Nanobody Variants Against a Tail Assembly Chaperone

The target is a tail assembly chaperone, and the sequence shown may be one domain of it. Every structure and every binding outcome below is computed, not measured.

Target sequence, numbered from 1 along the chain: MANTNRRGANTTPEDDAASTTDEPDLDKATVELKWAGLTFTIPKRRGRWPVSALRDFARGRNYEAVVTLIGGEKPWQKLAEKCPTGDAFDEFLDYVRGVIEKECVL
Starting nanobody sequence, also numbered from 1 along the chain: QVQLVEYGGGSVQAGGYLRLSCVASGSVALVDEMGWYRQAPGKERELVASITDGGITNYADSVKGRFTISRDNAKNTVYLQMNSLKPEDTAVYYCAAIVLFDADKIYWGQGTQVTVSS

Folding the sequences together gives this model.
Amino acid sequence: MANTNRRGANTTPEDDAASTTDEPDLDKATVELKWAGLTFTIPKRRGRWPVSALRDFARGRNYEAVVTLIGGEKPWQKLAEKCPTGDAFDEFLDYVRGVIEKECVL
Amino acid sequence: QVQLVEYGGGSVQAGGYLRLSCVASGSVALVDEMGWYRQAPGKERELVASITDGGITNYADSVKGRFTISRDNAKNTVYLQMNSLKPEDTAVYYCAAIVLFDADKIYWGQGTQVTVSS
């Protein structure tokens, strides 16, 4: 797996202690979606998204895919209370796409 | 938005080989399927090979057994290994990508010329 570069330039005994690191686990990293006072989390790496969401994306079912990605029916019900129209939900989808573009990885 | 840059085109003799690569940049997490198309003079652009994010491939009948598509998601790169090249393979080869949220939109590279001499 990926190795962290050591800071071998330090010459004191605490160099060994300071060289102890844990790399962030990209497989467990998440991204926050903040919309209309609500917060949702999704995996940062696309490979950790639910397979049903990926299948729905491949079928062009963006609504269903995004609902699954944010956690399913319960998070969706909270969102629907804040965004009761199709236009409002389309704005949410555009927001999600933008966050994915900027912050998620393959 | 996704940008695609092709590398590896050129001229070879019939029976030879070439390897094309295409590097994607920009919104790479949204890239779903990548592939190669080609267009010979006076002909329509045609699919050569495609590969999904999960590694499922598709090939035109005319290249099966000779061409191999592969993908390195860590490098956002798709490759086309072209073996046993024929003069009929002469064309401009274009990298293409389809993205999530808009499967009707195909992103294209600028193309790279492949010329196979008899």

1. What happens when Val28Ile in CDR1 is joined by Leu100Trp in CDR3?
Result: The pair is strongly disfavored by the calculation, so the running best is still the starting design. There, binder Val28 only grazes target Leu106, while binder Leu100 rests against target Arg46 and Phe57. With both substitutions in place, the model finds no placement it can trust, so the new contacts cannot be read. The much larger Trp may be hard to accommodate, but Val28Ile changes at the same time and the blame cannot be assigned.

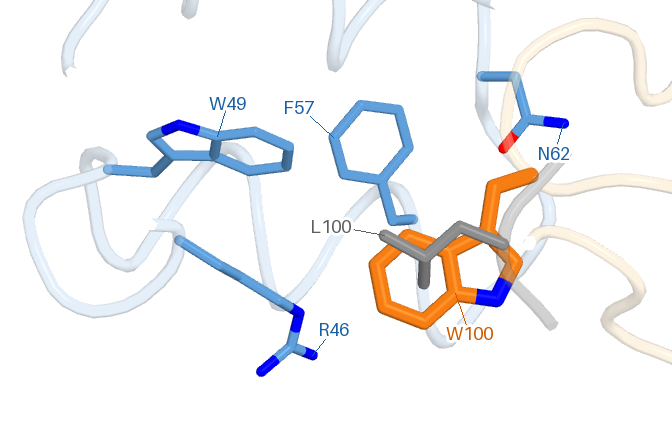
Close-up of Leu100Trp, with the old side chain gray, the new one orange, and target residues Arg46, Trp49, Phe57 and Asn62 blue. Each close-up shows one of several predicted models, with close polar atoms joined by dashes; some don't hold up in repeat predictions, and the text doesn't count them.

2. How does the starting design respond to Ala29Pro in CDR1 + Leu100Ile in CDR3?
Result: Predicted affinity increases, and both substitutions are carried forward. Ala29 touches target Cys104 and Val105; Pro29 instead touches Glu101 and Cys104, and its backbone hydrogen-bonds to target Arg46. Leu100 sits against Arg46 and Phe57, and Ile100 keeps both while adding target Trp49. A nonpolar side chain plausibly suits these aromatic neighbors. Since the two arrive together, neither can be credited alone.

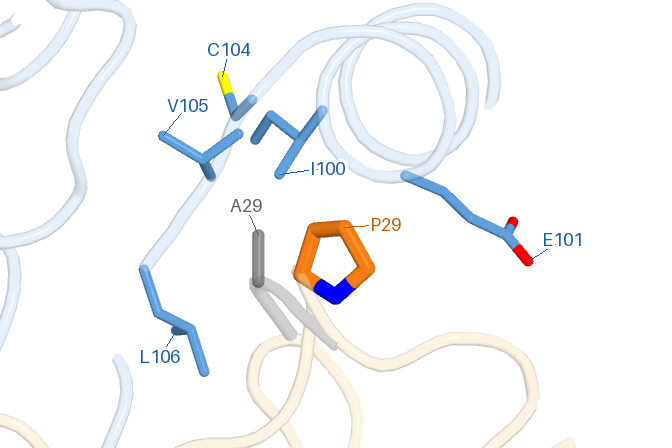
Close-up of Ala29Pro beside target residues Ile100, Glu101, Cys104, Val105 and Leu106.

3. Does one extra carbon matter at CDR1 position 31, in Val31Ile?
Result: Hardly at all: the variant is about as likely to bind as the running best, by the model, and it is not carried forward. Before and after, the binder's residue 31 makes the same contact, a hydrogen bond from its backbone to target Arg46. Because the backbone makes that bond, exchanging one nonpolar side chain for another would be expected to leave it alone.

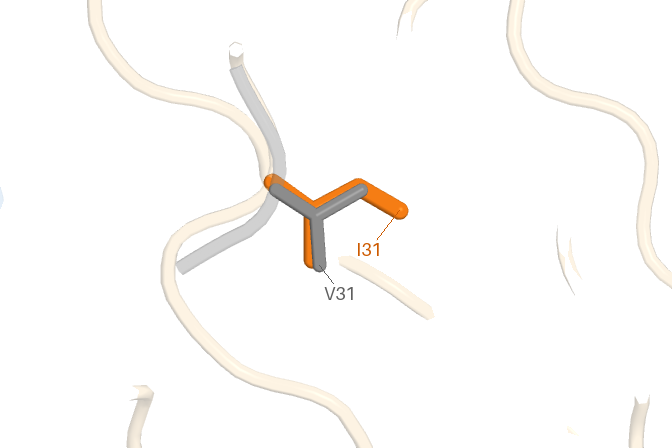
Close-up of Val31Ile, where no target residue is close enough to be drawn.

4. What if Val31Ile is combined with Phe101Ser in CDR3?
Result: This variant is far less likely to bind, by the model, and the running best stands. Phe101 of the binder lies against target Phe57, Asn62, Val66, Arg97 and Ile100, and its backbone hydrogen-bonds to Asn62. No dependable pose emerges for the variant, so what Ser101 touches is unknown. Val31Ile alone made no real difference in this same background, which points to Ser101. A small, polar side chain probably cannot replace the nonpolar surface of Phe.

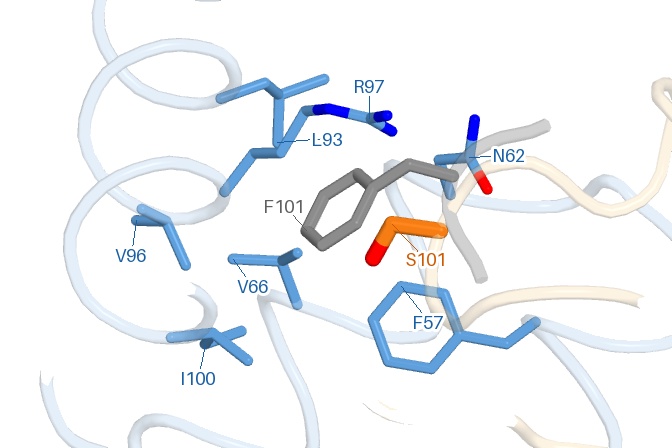
Close-up of Phe101Ser, the variant laid onto the earlier design's pose, with target residues Phe57, Asn62, Val66, Leu93, Val96, Arg97 and Ile100.

5. Can the running best take Ser27Asn in CDR1 together with Ile100Phe in CDR3?
Result: The calculation disfavors the pair by a wide margin, and neither substitution is kept. Ser27 hydrogen-bonds to target Glu101 and rests against it, while binder Ile100 contacts target Arg46, Trp49 and Phe57. The variant's placement is too uncertain to show what becomes of either set. Phe is bulkier than Ile and may not fit, but Ser27Asn could also contribute.

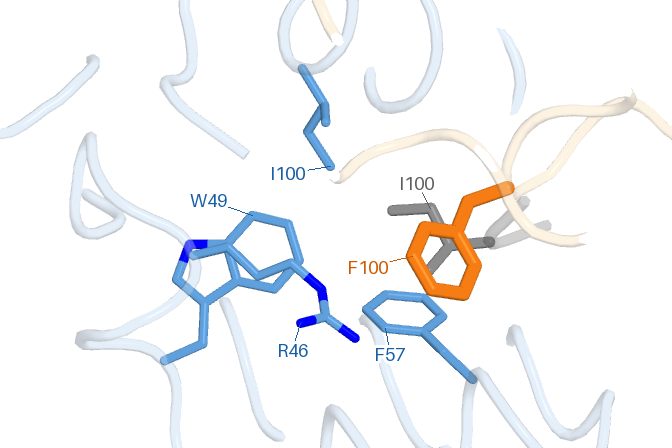
Close-up of Ile100Phe near target residues Arg46, Trp49, Phe57 and Ile100.

6. Does the interface depend on the acid at CDR1 position 32, when Asp32Ala is made alongside Val31Ile?
Result: Predicted affinity stays about level, and the running best is unchanged. Asp32 forms a salt bridge with target Arg46, whereas Ala32 merely brushes that residue. The backbone hydrogen bond from position 31 to Arg46 persists, and the binder's Ile100 gains a contact with the target's Ile100. One likely reason the loss is tolerated is that the binder's Asp53 still offers Arg46 a negative partner.

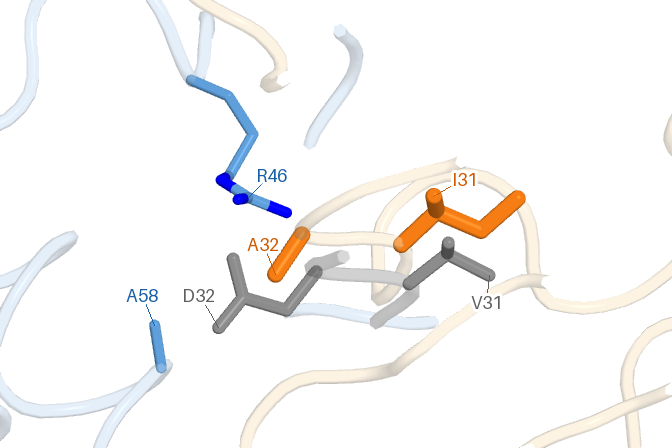
Close-up of Val31Ile + Asp32Ala near target residues Arg46 and Ala58.

7. How does CDR2 fare with Asp53Met + Ile56Val?
Result: The variant is predicted to boost binding, and both substitutions join the running best. Asp53 makes a salt bridge with target Arg46; Met53 gives that up but lies against both Arg46 and Leu106. Met's nonpolar side chain plausibly suits Leu106 better than a charged one does. Position 56 has no steady target contact in either form. Elsewhere, the binder's Ala103 loses its contact with target Ala58. The two substitutions were not separated, so the gain belongs to the pair.

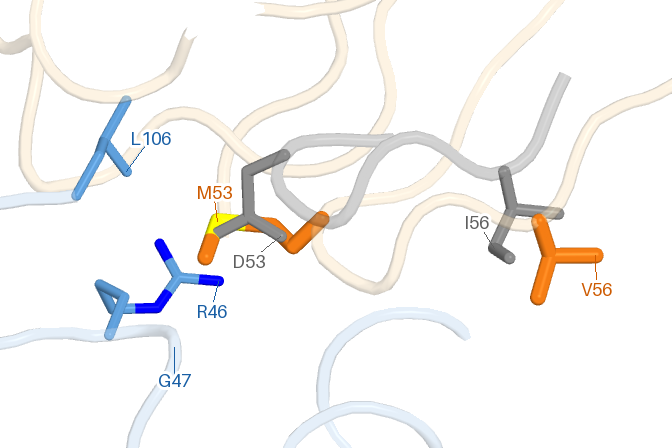
Close-up of Asp53Met + Ile56Val near target residues Arg46, Gly47 and Leu106.

8. Can a flexible nonpolar side chain stand in for the ring in CDR3, as in Phe101Met?
Result: Binding is predicted to diminish greatly, and Phe101 stays. In the running best it contacts target Phe57, Asn62, Val66, Arg97 and Ile100, with a backbone hydrogen bond to Asn62. The model cannot place the variant reliably, so the fate of those contacts is unclear. This single substitution suggests that nonpolar character is not enough here and that the aromatic ring itself matters.

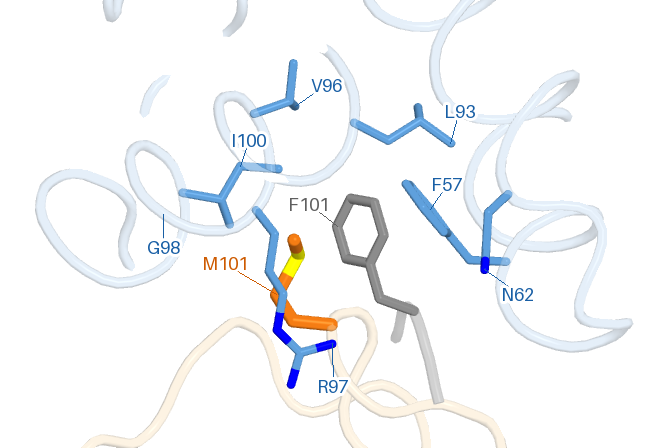
Close-up of Phe101Met, the variant laid onto the earlier design's pose, with target residues Phe57, Asn62, Leu93, Val96, Arg97, Gly98 and Ile100.

9. What does a positive charge do in CDR3, when Val99Arg is paired with Val31Ile?
Result: The pair is disfavored by the calculation, and the running best holds. Position 31 keeps its backbone hydrogen bond to target Arg46. Val99 has no steady target contact, while Arg99 comes near target Arg97, which carries the same charge. Repulsion between them may add to the cost, though the contacts do not prove it.

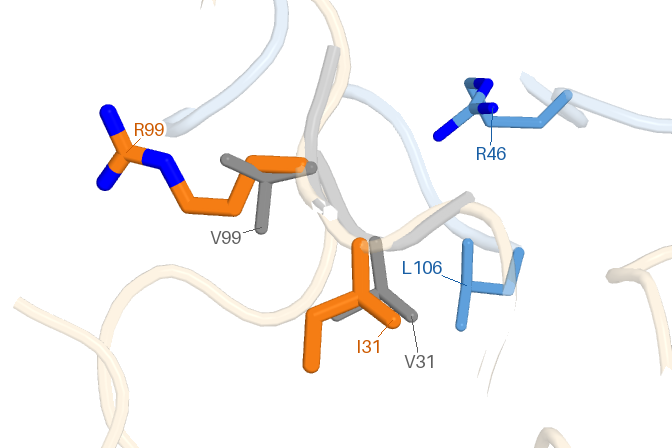
Close-up of Val31Ile + Val99Arg near target residues Arg46 and Leu106.

10. Is there room for Leu30Phe in CDR1 along with Asp102Glu in CDR3?
Result: Predicted affinity decreases sharply, so both original residues remain. Leu30 of the binder sits against target Arg97, Ile100 and Glu101, and Asp102 lightly touches Arg97. No trustworthy pose is available for the variant, leaving its contacts unknown. Phe's greater size may be a problem, since Glu at least keeps the charge of Asp, but the two effects were not separated.

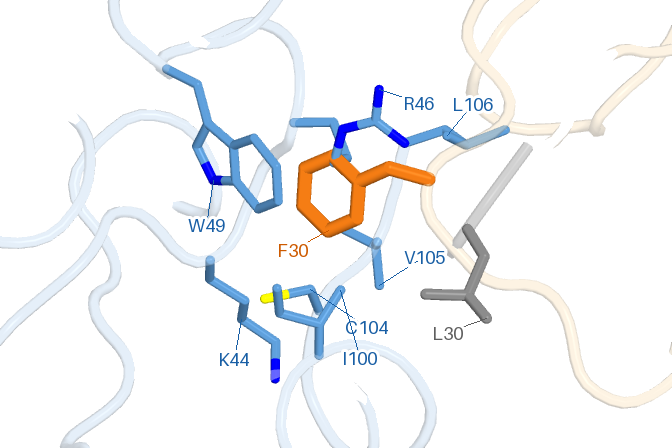
Close-up of Leu30Phe, the variant laid onto the earlier design's pose, with target residues Lys44, Arg46, Trp49, Ile100, Cys104, Val105 and Leu106.

11. How does Val99Arg in CDR3 behave by itself?
Result: By the model, it is less likely to bind than the running best, and Val99 is retained. Neither Val99 nor Arg99 holds a steady contact with the target. The substitution is thus unfavorable without help from another, but the contacts do not show why. In particular, no close approach to target Arg97 appears here.

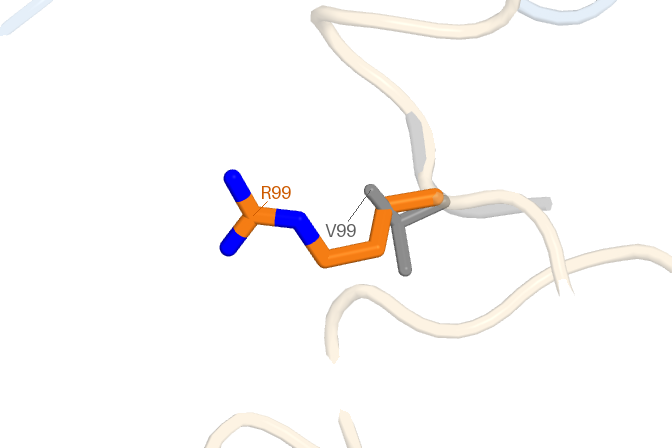
Close-up of Val99Arg, where no target residue is close enough to be drawn.

12. Can a CDR2 residue away from the target matter, as in Thr52Asp?
Result: Yes, the substitution is favored by the calculation, and Asp52 enters the running best. Neither Thr52 nor Asp52 makes a steady target contact. The change swaps a neutral polar side chain for a negatively charged one, but the contacts leave the gain unexplained.

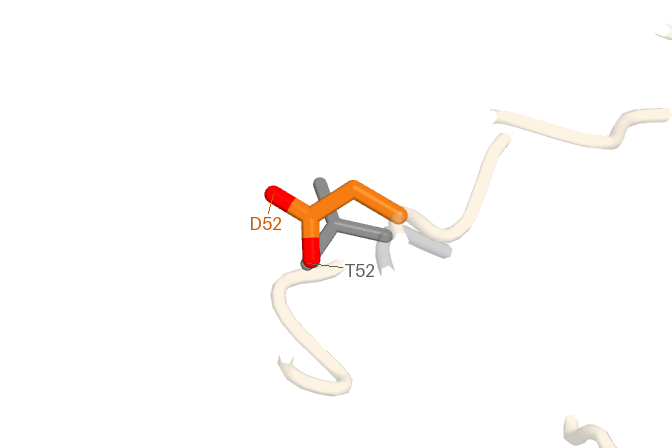
Close-up of Thr52Asp, where no target residue is close enough to be drawn.

13. What does Ile100Phe in CDR3 do on its own?
Result: It is predicted to diminish binding severely, and Ile100 is kept. That residue contacts target Arg46, Trp49 and Phe57; for Phe100, no pose is reliable enough to compare. With no second substitution present, Phe100 alone accounts for this drop. The likeliest reason is size: a ring may be too large for the space that Ile fills.

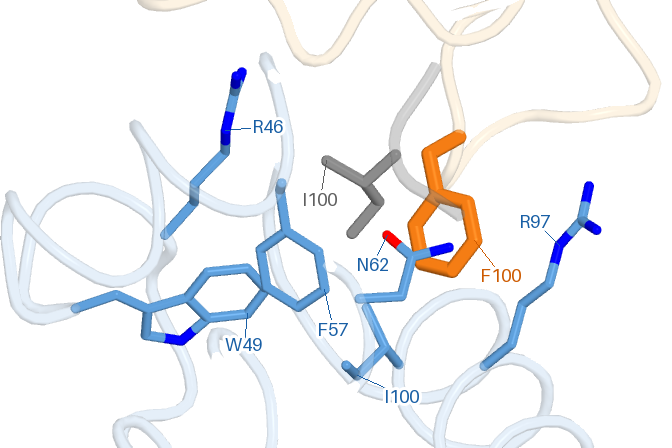
Close-up of Ile100Phe near target residues Arg46, Trp49, Phe57, Asn62, Arg97 and Ile100.

14. How does CDR1 cope with Ser27Met + Asp32His?
Result: The model rates this variant far less likely to bind, and the running best is unaltered. Ser27 hydrogen-bonds to target Glu101, but Met27 only skims Arg97 and Glu101. Asp32 has a salt bridge with target Arg46, while His32 lies against Ala58 instead. Pro29 gains a contact with target Ile100, evidently without making up the difference. Losing the negative charge opposite Arg46 may hurt, yet the share due to each substitution is unknown.

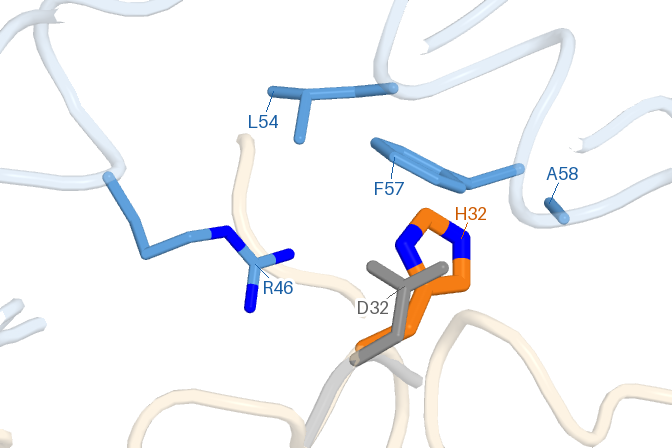
Close-up of Asp32His near target residues Arg46, Leu54, Phe57 and Ala58.

15. What follows from a more polar side chain in CDR3, through Ile98Thr?
Result: Predicted affinity increases, and Thr98 is carried forward. Position 98 has no steady contact with the target as either Ile or Thr. The new side chain is more polar, but the contacts offer no account of the improvement.

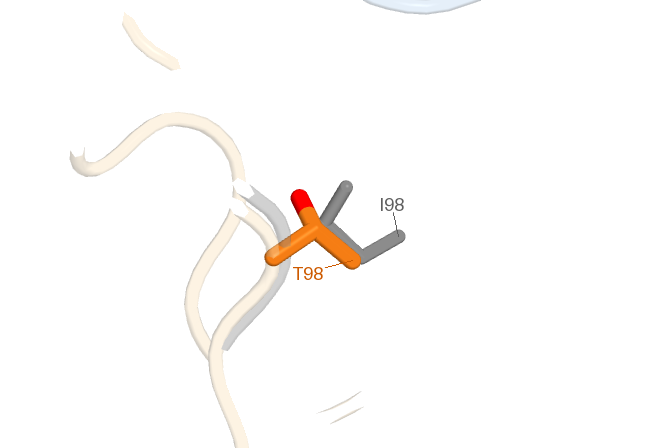
Close-up of Ile98Thr, where no target residue is close enough to be drawn.

16. Would Gly54Ala in CDR2 and Ala103Leu in CDR3 work together?
Result: The combination is heavily disfavored by the calculation, and neither part is adopted. Position 54 lacks a steady target contact throughout. Ala103 lightly touches target Phe57, Ala58 and Gly60, whereas Leu103 presses against Ala58 and Arg59. Pro29 gains a contact with target Ile100, but the binder's Ile100 loses its own contact with that residue. Leu's added bulk may disturb the fit, although Gly54Ala could share the blame.

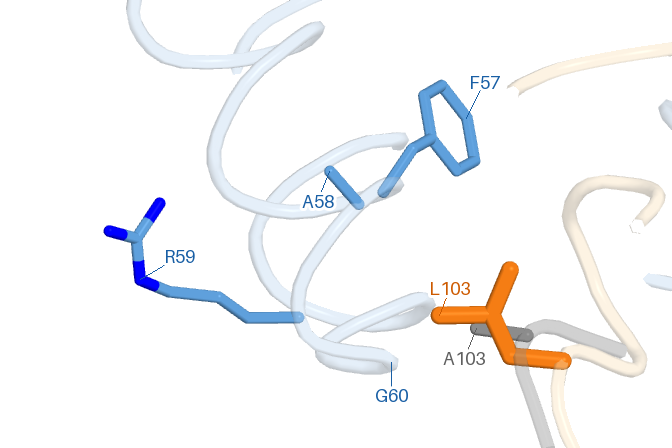
Close-up of Ala103Leu near target residues Phe57, Ala58, Arg59 and Gly60.

17. Does the newer background change the response to Val31Ile + Val99Arg?
Result: No, the pair is again predicted to diminish binding, and the running best remains. Residue 31 still hydrogen-bonds through its backbone to target Arg46, and residue 99 still has no steady target contact. The contacts give no reason for the decline, but it matches the earlier unfavorable results with Arg99.

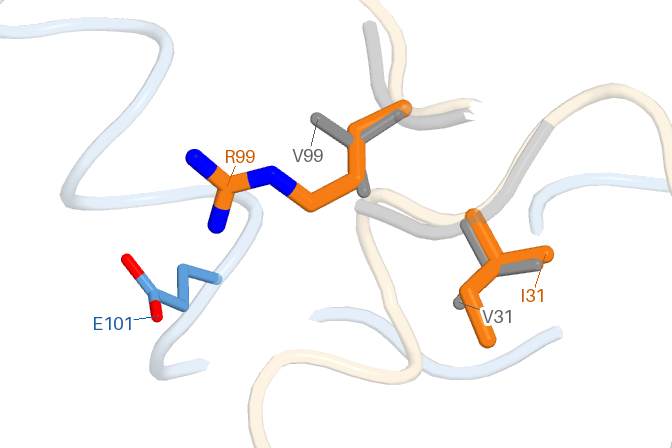
Close-up of Val31Ile + Val99Arg, the old binder laid onto the new pose, with target residue Glu101.

18. What does Ala103Leu in CDR3 do without a partner?
Result: Predicted affinity falls steeply, and Ala103 stays. Leu103 trades light touches on target Phe57, Ala58 and Gly60 for fuller contact with Ala58 and Arg59, while the binder's Ile100 loses the target's Ile100. Here the substitution acts alone, so more contact at one position evidently does not ensure a better prediction. The larger side chain probably costs more in fit than it gains.

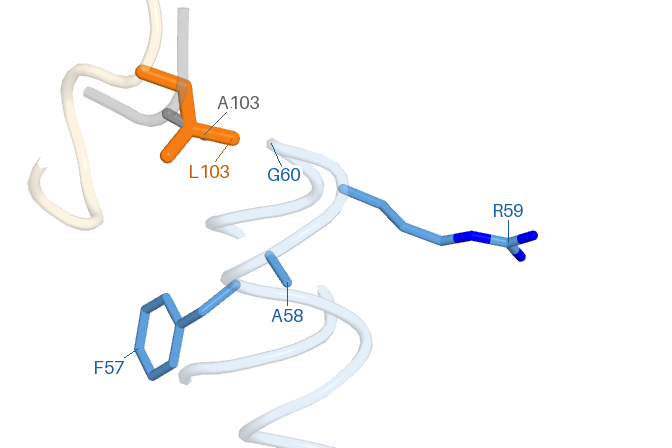
Close-up of Ala103Leu near target residues Phe57, Ala58, Arg59 and Gly60.

The overall best is the running best at this point, carrying Ala29Pro, Thr52Asp, Asp53Met, Ile56Val, Ile98Thr and Leu100Ile. The calculation favors it strongly over the starting design.

Best design's sequence: QVQLVEYGGGSVQAGGYLRLSCVASGSVPLVDEMGWYRQAPGKERELVASIDMGGVTNYADSVKGRFTISRDNAKNTVYLQMNSLKPEDTAVYYCAATVIFDADKIYWGQGTQVTVSS

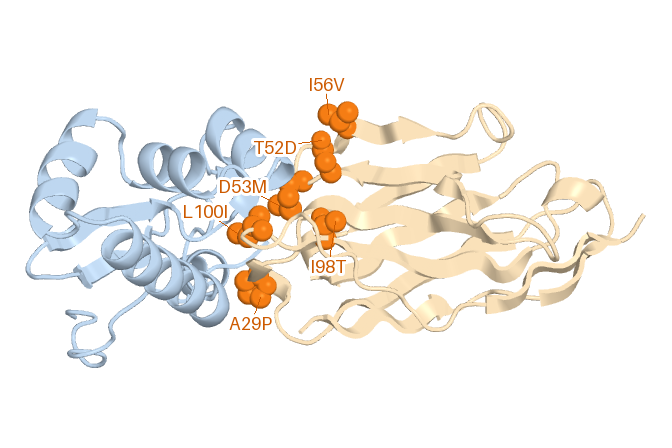
The whole final complex, with the target pale blue, the binder pale orange, and the side chains that differ from the start shown as orange spheres.

What this target wants from a binder

The predictions favor a nonpolar CDR3 core with closely limited sizes. Position 101 needs Phe, set among target Phe57, Asn62, Val66, Arg97 and Ile100; neither Ser nor Met replaces it. Position 100 suits Ile, and Phe there is best avoided. Position 103 should stay small, as Ala. Arg at position 99 is unfavorable each time it appears.

Around target Arg46, keep the backbone contacts from binder positions 29 and 31; Val and Ile serve equally at 31. Asp32 offers a matching charge. Ala32 was tolerated, but only while Asp53 was also present, and His32 was tested only alongside Ser27Met. Met53 suits the patch formed by Arg46 and Leu106, though its gain came with Ile56Val. Pro29 likewise came with Leu100Ile.

Ser27 and Leu30 are sensible to keep near target Glu101, but their replacements were never tested alone. Asp52 and Thr98 are favored without a visible reason, a reminder that residues without steady target contacts can still shift a prediction.